# A nanobody on the strands and loop of a T9SS domain

A phenylalanine sits on a strand of the T9SS C-terminal target domain-containing protein from Ignavibacteriota, near a loop bearing an isoleucine and a leucine. This patch was the site for a nanobody, edited round by round against the best design so far, the baseline. Nothing was measured at the bench: all structures and outcomes are predictions.

The target, possibly one domain of the protein: MKLLVKYDPVENNDFSIIPKIFSLSQNYPNPFNPTTKIKYSLPIDARVNLIIYDILGREVKRLVSDEIIKAGNHTVEFNGTNLASGVYFYRLETDKFTDTKKMVLVK

The starting nanobody: QVQLVESGGGLVQPGGRLRLSCAASGFSGPIAVNQWYRQSPGTERELVAAIYIKLGFIDYGDSVKGRFTISRDNAKTTVYLEMNSLKPEDTATYYCSAFAKGNEYWGRGTQVTVSS

The two are predicted to dock like this:
């Protein structure tokens, strides 16, 4: 349970320390069943894609789809209930930063 | 007939270098993942390195990070494993694999022995 960030942007604006760099963190927990949290940091407002891929490089879920996201530290919950156990990847993409991490779903 | 053939193994001193090659032939479609695994007698196979081709993602086993490098040639028919700073613990049979069209294919392996 979380979601205040999702529906209350005031929390992000009032209390966030602006990070100095872009980053994409390893999901936690990992391995996960069926939920995990993915954290990323933006030093500036950016247009963000955060997309889940399978091992063939096929898109299986969009957690953030071409949205302007404010500078700050962000957490997104991912629910893998409808996916098979296995290896998945999440990629954060902005104009200035791209990174990809591996995660393992174990049901 | 799909075939993966490893070569380049041998005997090398600790601290030495080797380059393994894996030649792929007979594939009717694109390879999605190339991997190197290794196995010592009495142990389970362990992942050494993987390329997830469409993603452009490369993964290494913890014990080889910073020492080994996986790569592919421009023709995409040969996969390499550059092994530097070799240790006796790296002694194993090294197998290449490829995932294509929903199937996983394996070579027969090449022996690497790191010993004085």
């Amino acid at each position: 349970m979380k979601l205040l960030v999702k529906y209350d942007p005031v929390e992000n604006n009032d209390f966030s320390i602006i990070p100095k760099i872009f980053s994409l963190s390893q999901n936690y927990p990992n391995p996960f069943n069926p939920t995990t949290k993915i954290k990323y940091s933006l030093p500036i407002d950016a247009r963000v894609n955060l997309i889940i891929y399978d091992i063939l490089g096929r898109e299986v879920k969009r957690l953030v789809s071409d949205e302007i996201i404010k500078a700050g530290n962000h957490t997104v919950e991912f629910n893998g209930t409808n996916l098979a156990s296995g290896v998945y990847f999440y990629r954060l993409e902005t104009d200035k930063f791209t990174d990809t991490k591996k995660m393992v779903l174990v049901k | 007939q799909v075939q993966l053939v490893e070569s380049g193994g041998g005997l090398v001193q600790p601290g030495g270098r080797l380059r393994l090659s894996c030649a792929a032939s007979g594939f009717s479609g694109p390879i999605a993942v190339n991997q190197w695994y290794r196995q010592s007698p009495g142990t389970e196979r362990e992942l050494v390195a993987a390329i997830y081709i469409k993603l452009g993602f490369i993964d290494y086993g913890d014990s080889v990070k910073g020492r080994f490098t996986i790569s592919r040639d421009n023709a995409k028919t040969t996969v390499y494993l550059e092994m530097n700073s070799l240790k006796p613990e790296d002694t194993a049979t090294y197998y290449c694999s490829a995932f294509a069209k929903g199937n996983e294919y394996w070579g027969r392996g090449t022996q690497v022995t790191v010993s004085s």

Numbering is sequential along each chain, with no antibody scheme. Edits always refer to the binder.

## CDR3 and the target's loop

Round 1 made F99H in CDR3, where the phenylalanine had packed against the target's I55 and L56. The model suggested better binding, and H99 joined the baseline. The histidine only grazed those residues, and the binder's K54 lost touch with the target's L56, so the contacts do not explain the gain.

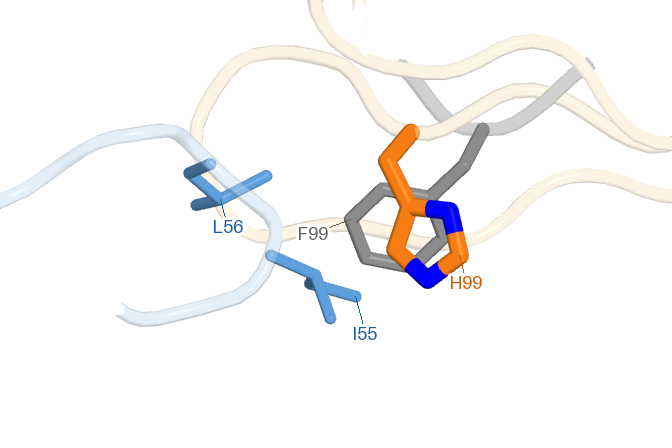
F99H beside the target's I55 and L56, with the old side chain gray, the new one orange and the target's residues blue. These views use one predicted model apiece and draw its polar contacts as dashes; the discussion ignores those that don't recur across predictions.

## CDR2, CDR1 and the target's strands

Round 2 paired L55I with D59Y in CDR2. L55 had rested on the target's Y53, G57 and F89, with a backbone hydrogen bond to R91, while D59 formed a salt bridge with the target's K102. Predicted binding dropped sharply. In a shifted pose, the isoleucine kept the hydrogen bond but left the target's G57 and F89, and the uncharged tyrosine merely packed against F89 and K102. Either loss could have been responsible.

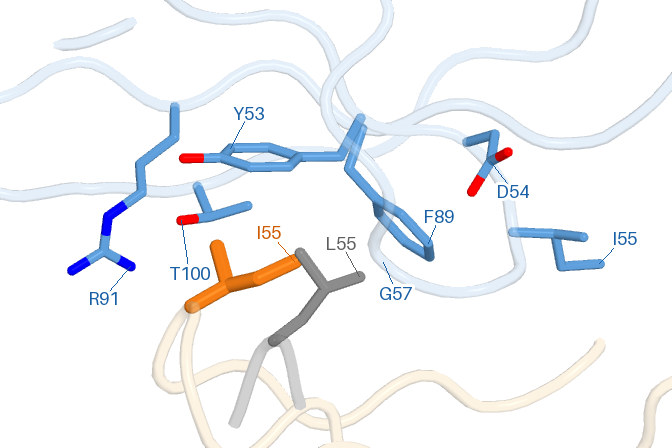
L55I with the target's Y53, G57, F89 and R91.

Round 3 made S28T, at a CDR1 position with no lasting target contact. The computed verdict was no real change, and the baseline stayed. Threonine made no lasting contact either, which probably explains why.

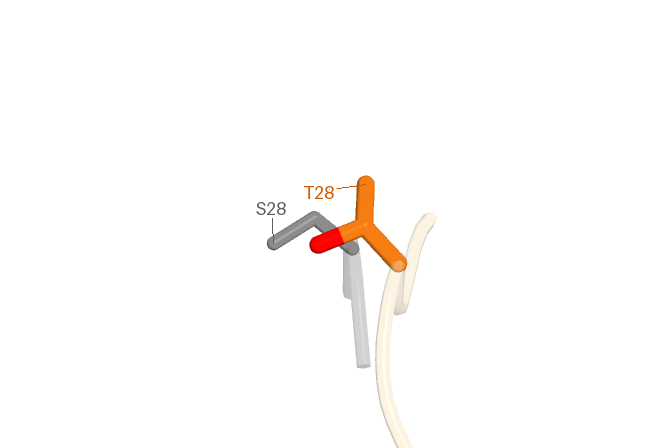
S28T, with no target residue near enough to draw.

Round 4 made F57S in CDR2, replacing a ring that lay against the target's F89 and T100. The predicted result was a large loss of binding. The model could not place the binder with confidence, plausibly because a small polar serine cannot cover that surface.

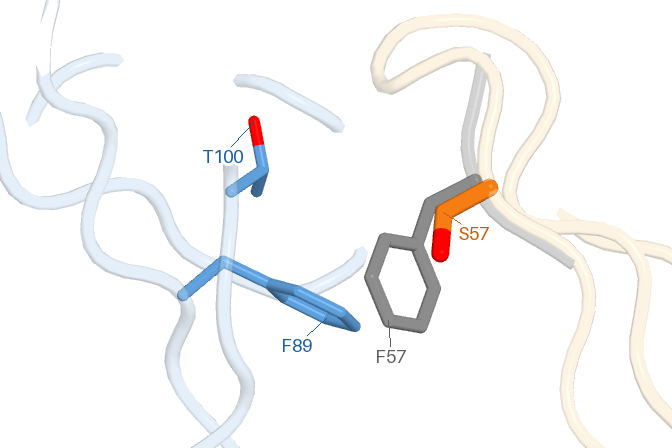
F57S with the target's F89 and T100.

Round 5 combined V33L in CDR1 with F57Y. V33 had brushed the target's I55 and L56, and F57 had covered F89 and T100. Carrying both, the binder was predicted to bind like the baseline, and neither was kept. L33 packed against the target's I55 and Y57 preserved the old ring's contacts, suggesting that either aromatic fits.

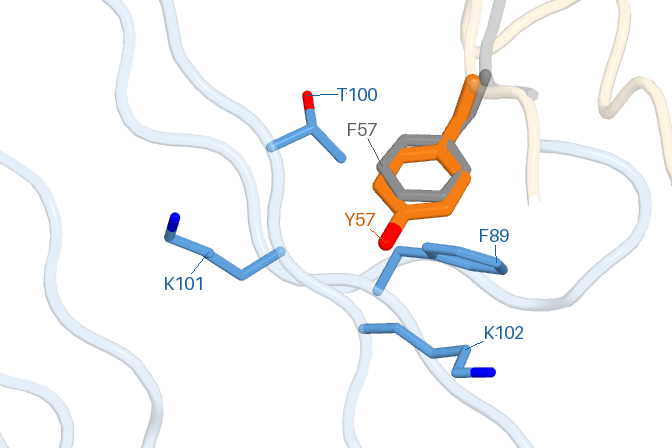
F57Y with the target's F89, T100, K101 and K102.

Round 6 joined Y52F to D59Y. Y52, in CDR2, had leaned on the target's I55 and F89, and D59 had paired with K102. The modelled complex appeared less stable than the baseline. The pose moved, putting F52 on the target's G57 and F89, and Y59 on F89, K101 and K102. The salt bridge vanished, as did the binder's L55 hydrogen bond, and both L55 and F57 left the target's F89. These losses probably outweighed the new packing, though neither edit can be singled out.

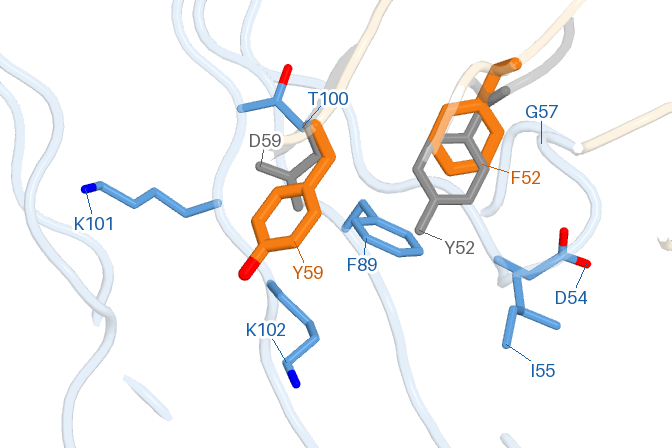
Y52F and D59Y near the target's I55, F89 and K102, with the old binder laid onto the new pose.

## Around the CDR2 and CDR3 contacts

Round 7 made G56N in CDR2 and E104Q in CDR3, neither position having a persistent target contact. The model suggested better binding, and both entered the baseline. The new residues also stayed clear of the target, leaving the gain unexplained by contacts and its source undecided.

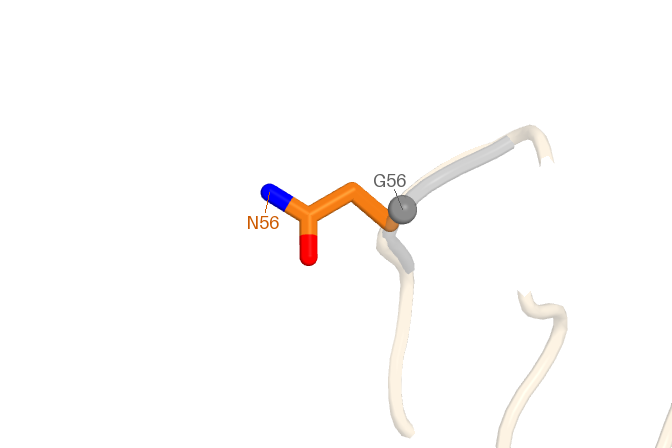
G56N, with no target residue close enough to show.

## CDR2 beside the target's Y53, F89 and K102

Round 8 tried L55M, changing the leucine seated on the target's Y53, G57 and F89. Predicted binding held steady, so leucine stayed. Methionine reproduced that packing and the backbone hydrogen bond to the target's R91, while the binder's F57 also reached the target's K101. A flexible hydrophobic chain of similar size apparently fits.

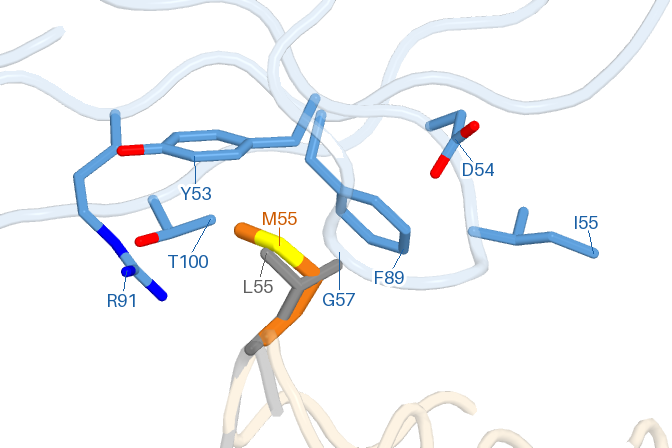
L55M among the target's Y53, G57, F89 and R91.

Round 9 made L55G and G102S, changing that same leucine and a CDR3 glycine that skimmed the target's L56. The computed verdict was much weaker binding. No reliable pose emerged. Removing the leucine side chain would empty its seat, though the serine may also have contributed.

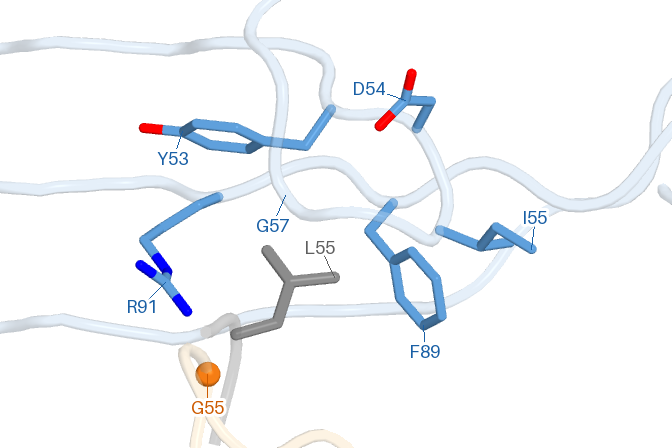
L55G near the target's Y53, G57 and F89, with the variant laid onto the earlier design's pose.

Round 10 put L55N and G102F at those two positions, which faced the target's Y53, G57 and F89, and its L56, respectively. A steep loss of binding was predicted, with the binder's placement uncertain. Asparagine is close to leucine in size but polar, so it may suit this greasy spot poorly. The bulky F102 could share the blame.

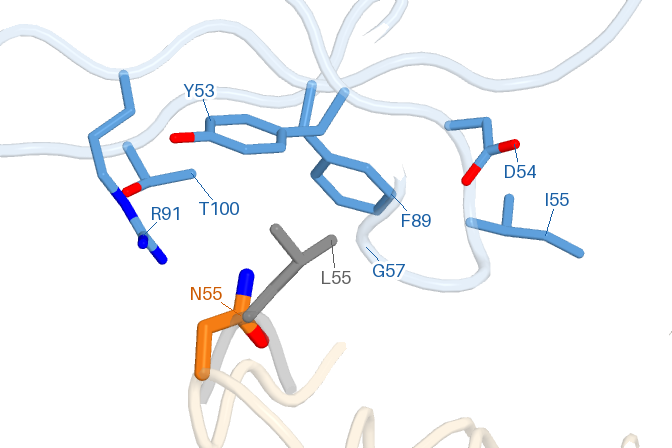
L55N near the target's Y53, G57 and F89, overlaid on the earlier design's pose.

Round 11 revisited F57S, now with N56 and Q104 present, again replacing the ring on the target's F89 and T100. This binder was predicted to bind far worse than the baseline. Once more it had no dependable pose, strengthening the inference that the ring helps anchor CDR2.

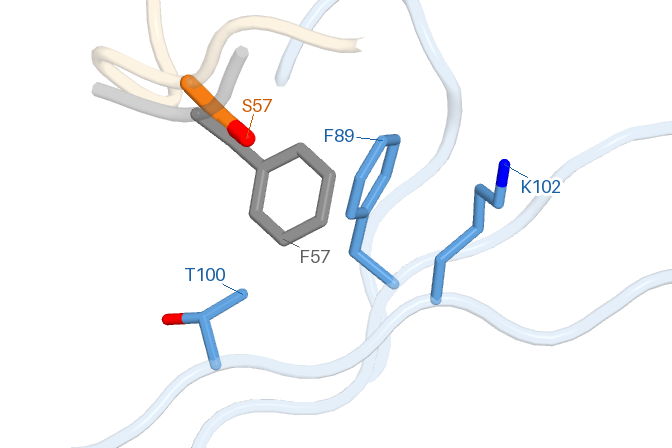
F57S beside the target's F89, T100 and K102.

Round 12 combined L55F with D59G, altering the leucine on the target's Y53, G57 and F89 and the aspartate paired with K102. The modelled complex appeared far less stable, and no pose could be trusted. The larger ring, the missing charge or both may have caused this.

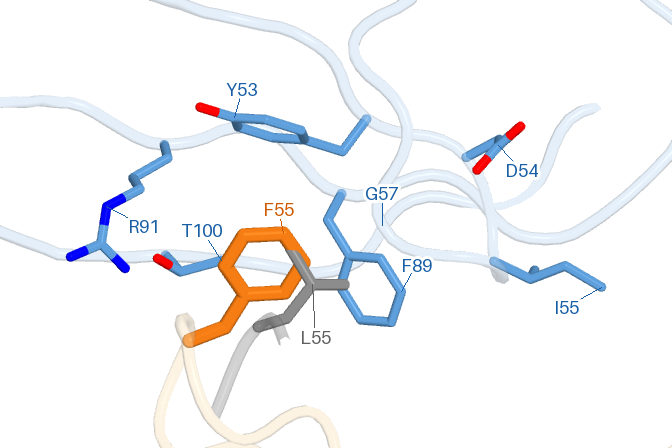
L55F with the target's Y53, G57, F89 and R91.

Round 13 paired L55F with N34M in CDR1. L55 had its usual packing and hydrogen bond, while N34 had no regular target contact. The model suggested much poorer binding. M34 stayed off the target. F55 touched the target's Y53, G57, F89 and T100 but lacked the hydrogen bond to R91, and the binder's F57 lost the target's T100. The extra bulk may have crowded the site, although an indirect effect of M34 remains possible.

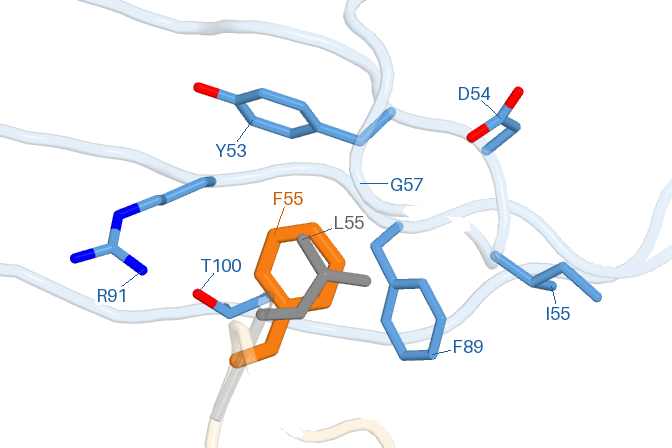
L55F with the target's Y53, F89, R91 and T100.

Round 14 tried L55R alone, in the leucine's seat on the target's Y53, G57 and F89. Predicted binding fell steeply, and the model found no convincing pose. A long, positive side chain probably suits neither the hydrophobic surface nor the target's nearby R91.

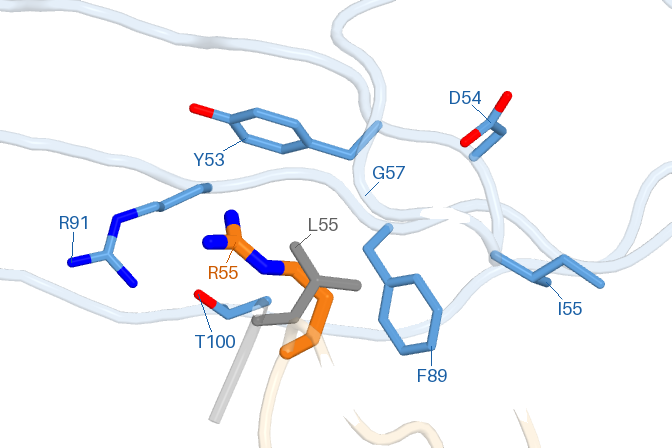
L55R with the target's Y53, F89 and R91.

Round 15 made D59N, at the aspartate salt-bridged to the target's K102. The computed verdict was far weaker binding, with no well-defined pose. Asparagine keeps roughly the shape of aspartate but drops its charge, so this single edit points to the charge as what matters.

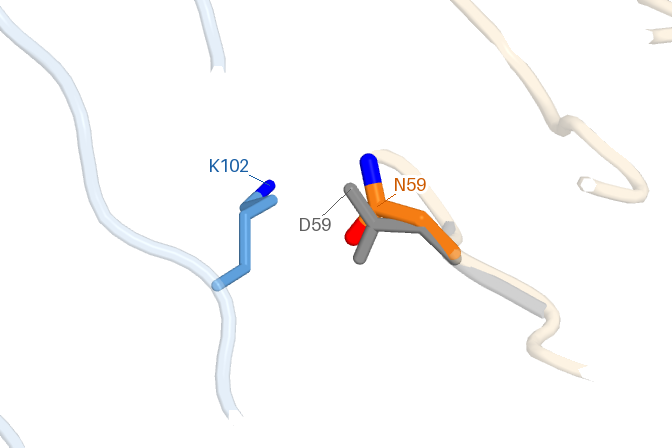
D59N beside the target's K102, with the variant laid onto the earlier design's pose.

## The target's loop, from I55 to R58

Round 16 made A32G in CDR1 and G102D in CDR3. A32 had packed against the target's L56, which G102 only brushed. The predicted result was an improvement in binding, and both joined the baseline. G32 lightly touched the target's I55 and L56, while D102 formed a salt bridge with the target's R58. That charge pair is a plausible reason, but neither edit was tested alone.

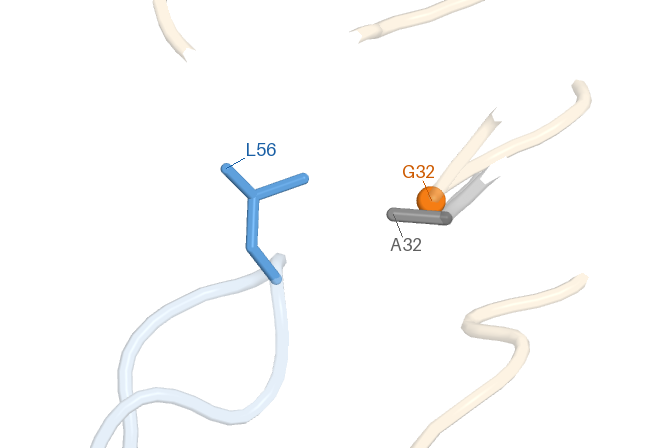
A32G next to the target's L56.

Round 17 combined Y52V and K54H in CDR2. Y52 had lain against the target's I55 and F89, and K54 against G57. Carrying both, the binder was expected to bind far worse than the baseline. Its pose was unresolved. Valine may be too short to span the target's loop and strand, though the histidine could also have mattered.

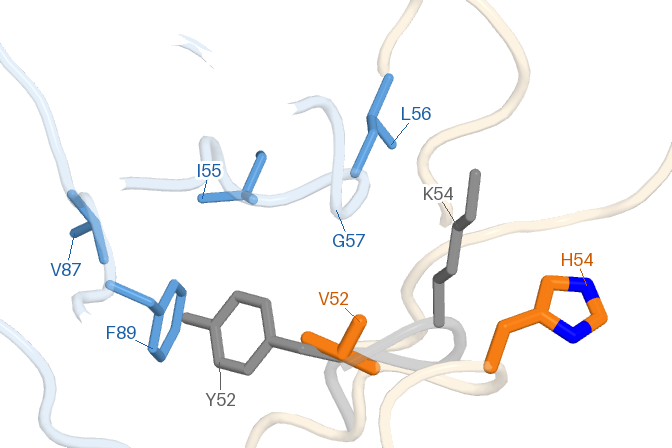
Y52V and K54H near the target's I55, G57 and F89, laid onto the earlier design's pose.

## What this target wants

The best design came from round 16 and carried A32G, G56N, F99H, G102D and E104Q. Its interface was modelled with confidence, and its predicted binding was far better than the starting nanobody's.

Its sequence: QVQLVESGGGLVQPGGRLRLSCAASGFSGPIGVNQWYRQSPGTERELVAAIYIKLNFIDYGDSVKGRFTISRDNAKTTVYLEMNSLKPEDTATYYCSAHAKDNQYWGRGTQVTVSS

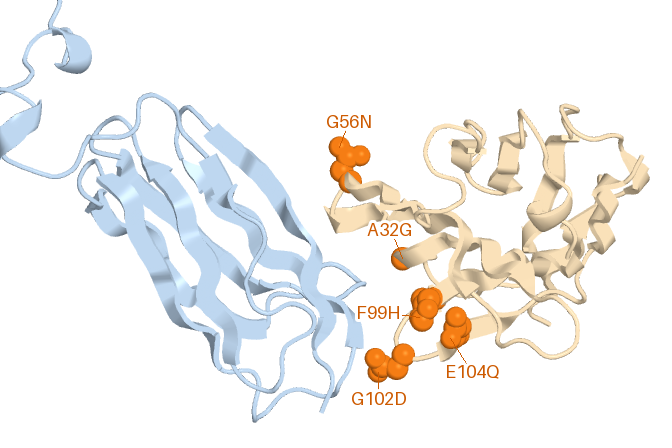
The whole final complex, target pale blue and binder pale orange, with side chains that differ from the start as orange spheres.

The predictions favor a CDR2 that surrounds the target's F89 with hydrophobic side chains. Binder position 55 suits leucine or methionine, packed on the target's Y53, G57 and F89 with a backbone hydrogen bond to R91. Position 57 suits an aromatic ring over the target's F89 and T100. At 52, tyrosine links the target's I55 and F89, though it was never changed alone. The binder's V33 and H99 also rest on the target's I55.

Around that core, the predictions favor acids facing the target's basic residues: aspartate at binder position 59 for K102 and, less certainly, at 102 for R58.

They argue against serine at binder position 57, arginine at 55 and losing the charge at 59. Glycine, asparagine, isoleucine and phenylalanine at 55 also look risky, although each came with a second edit.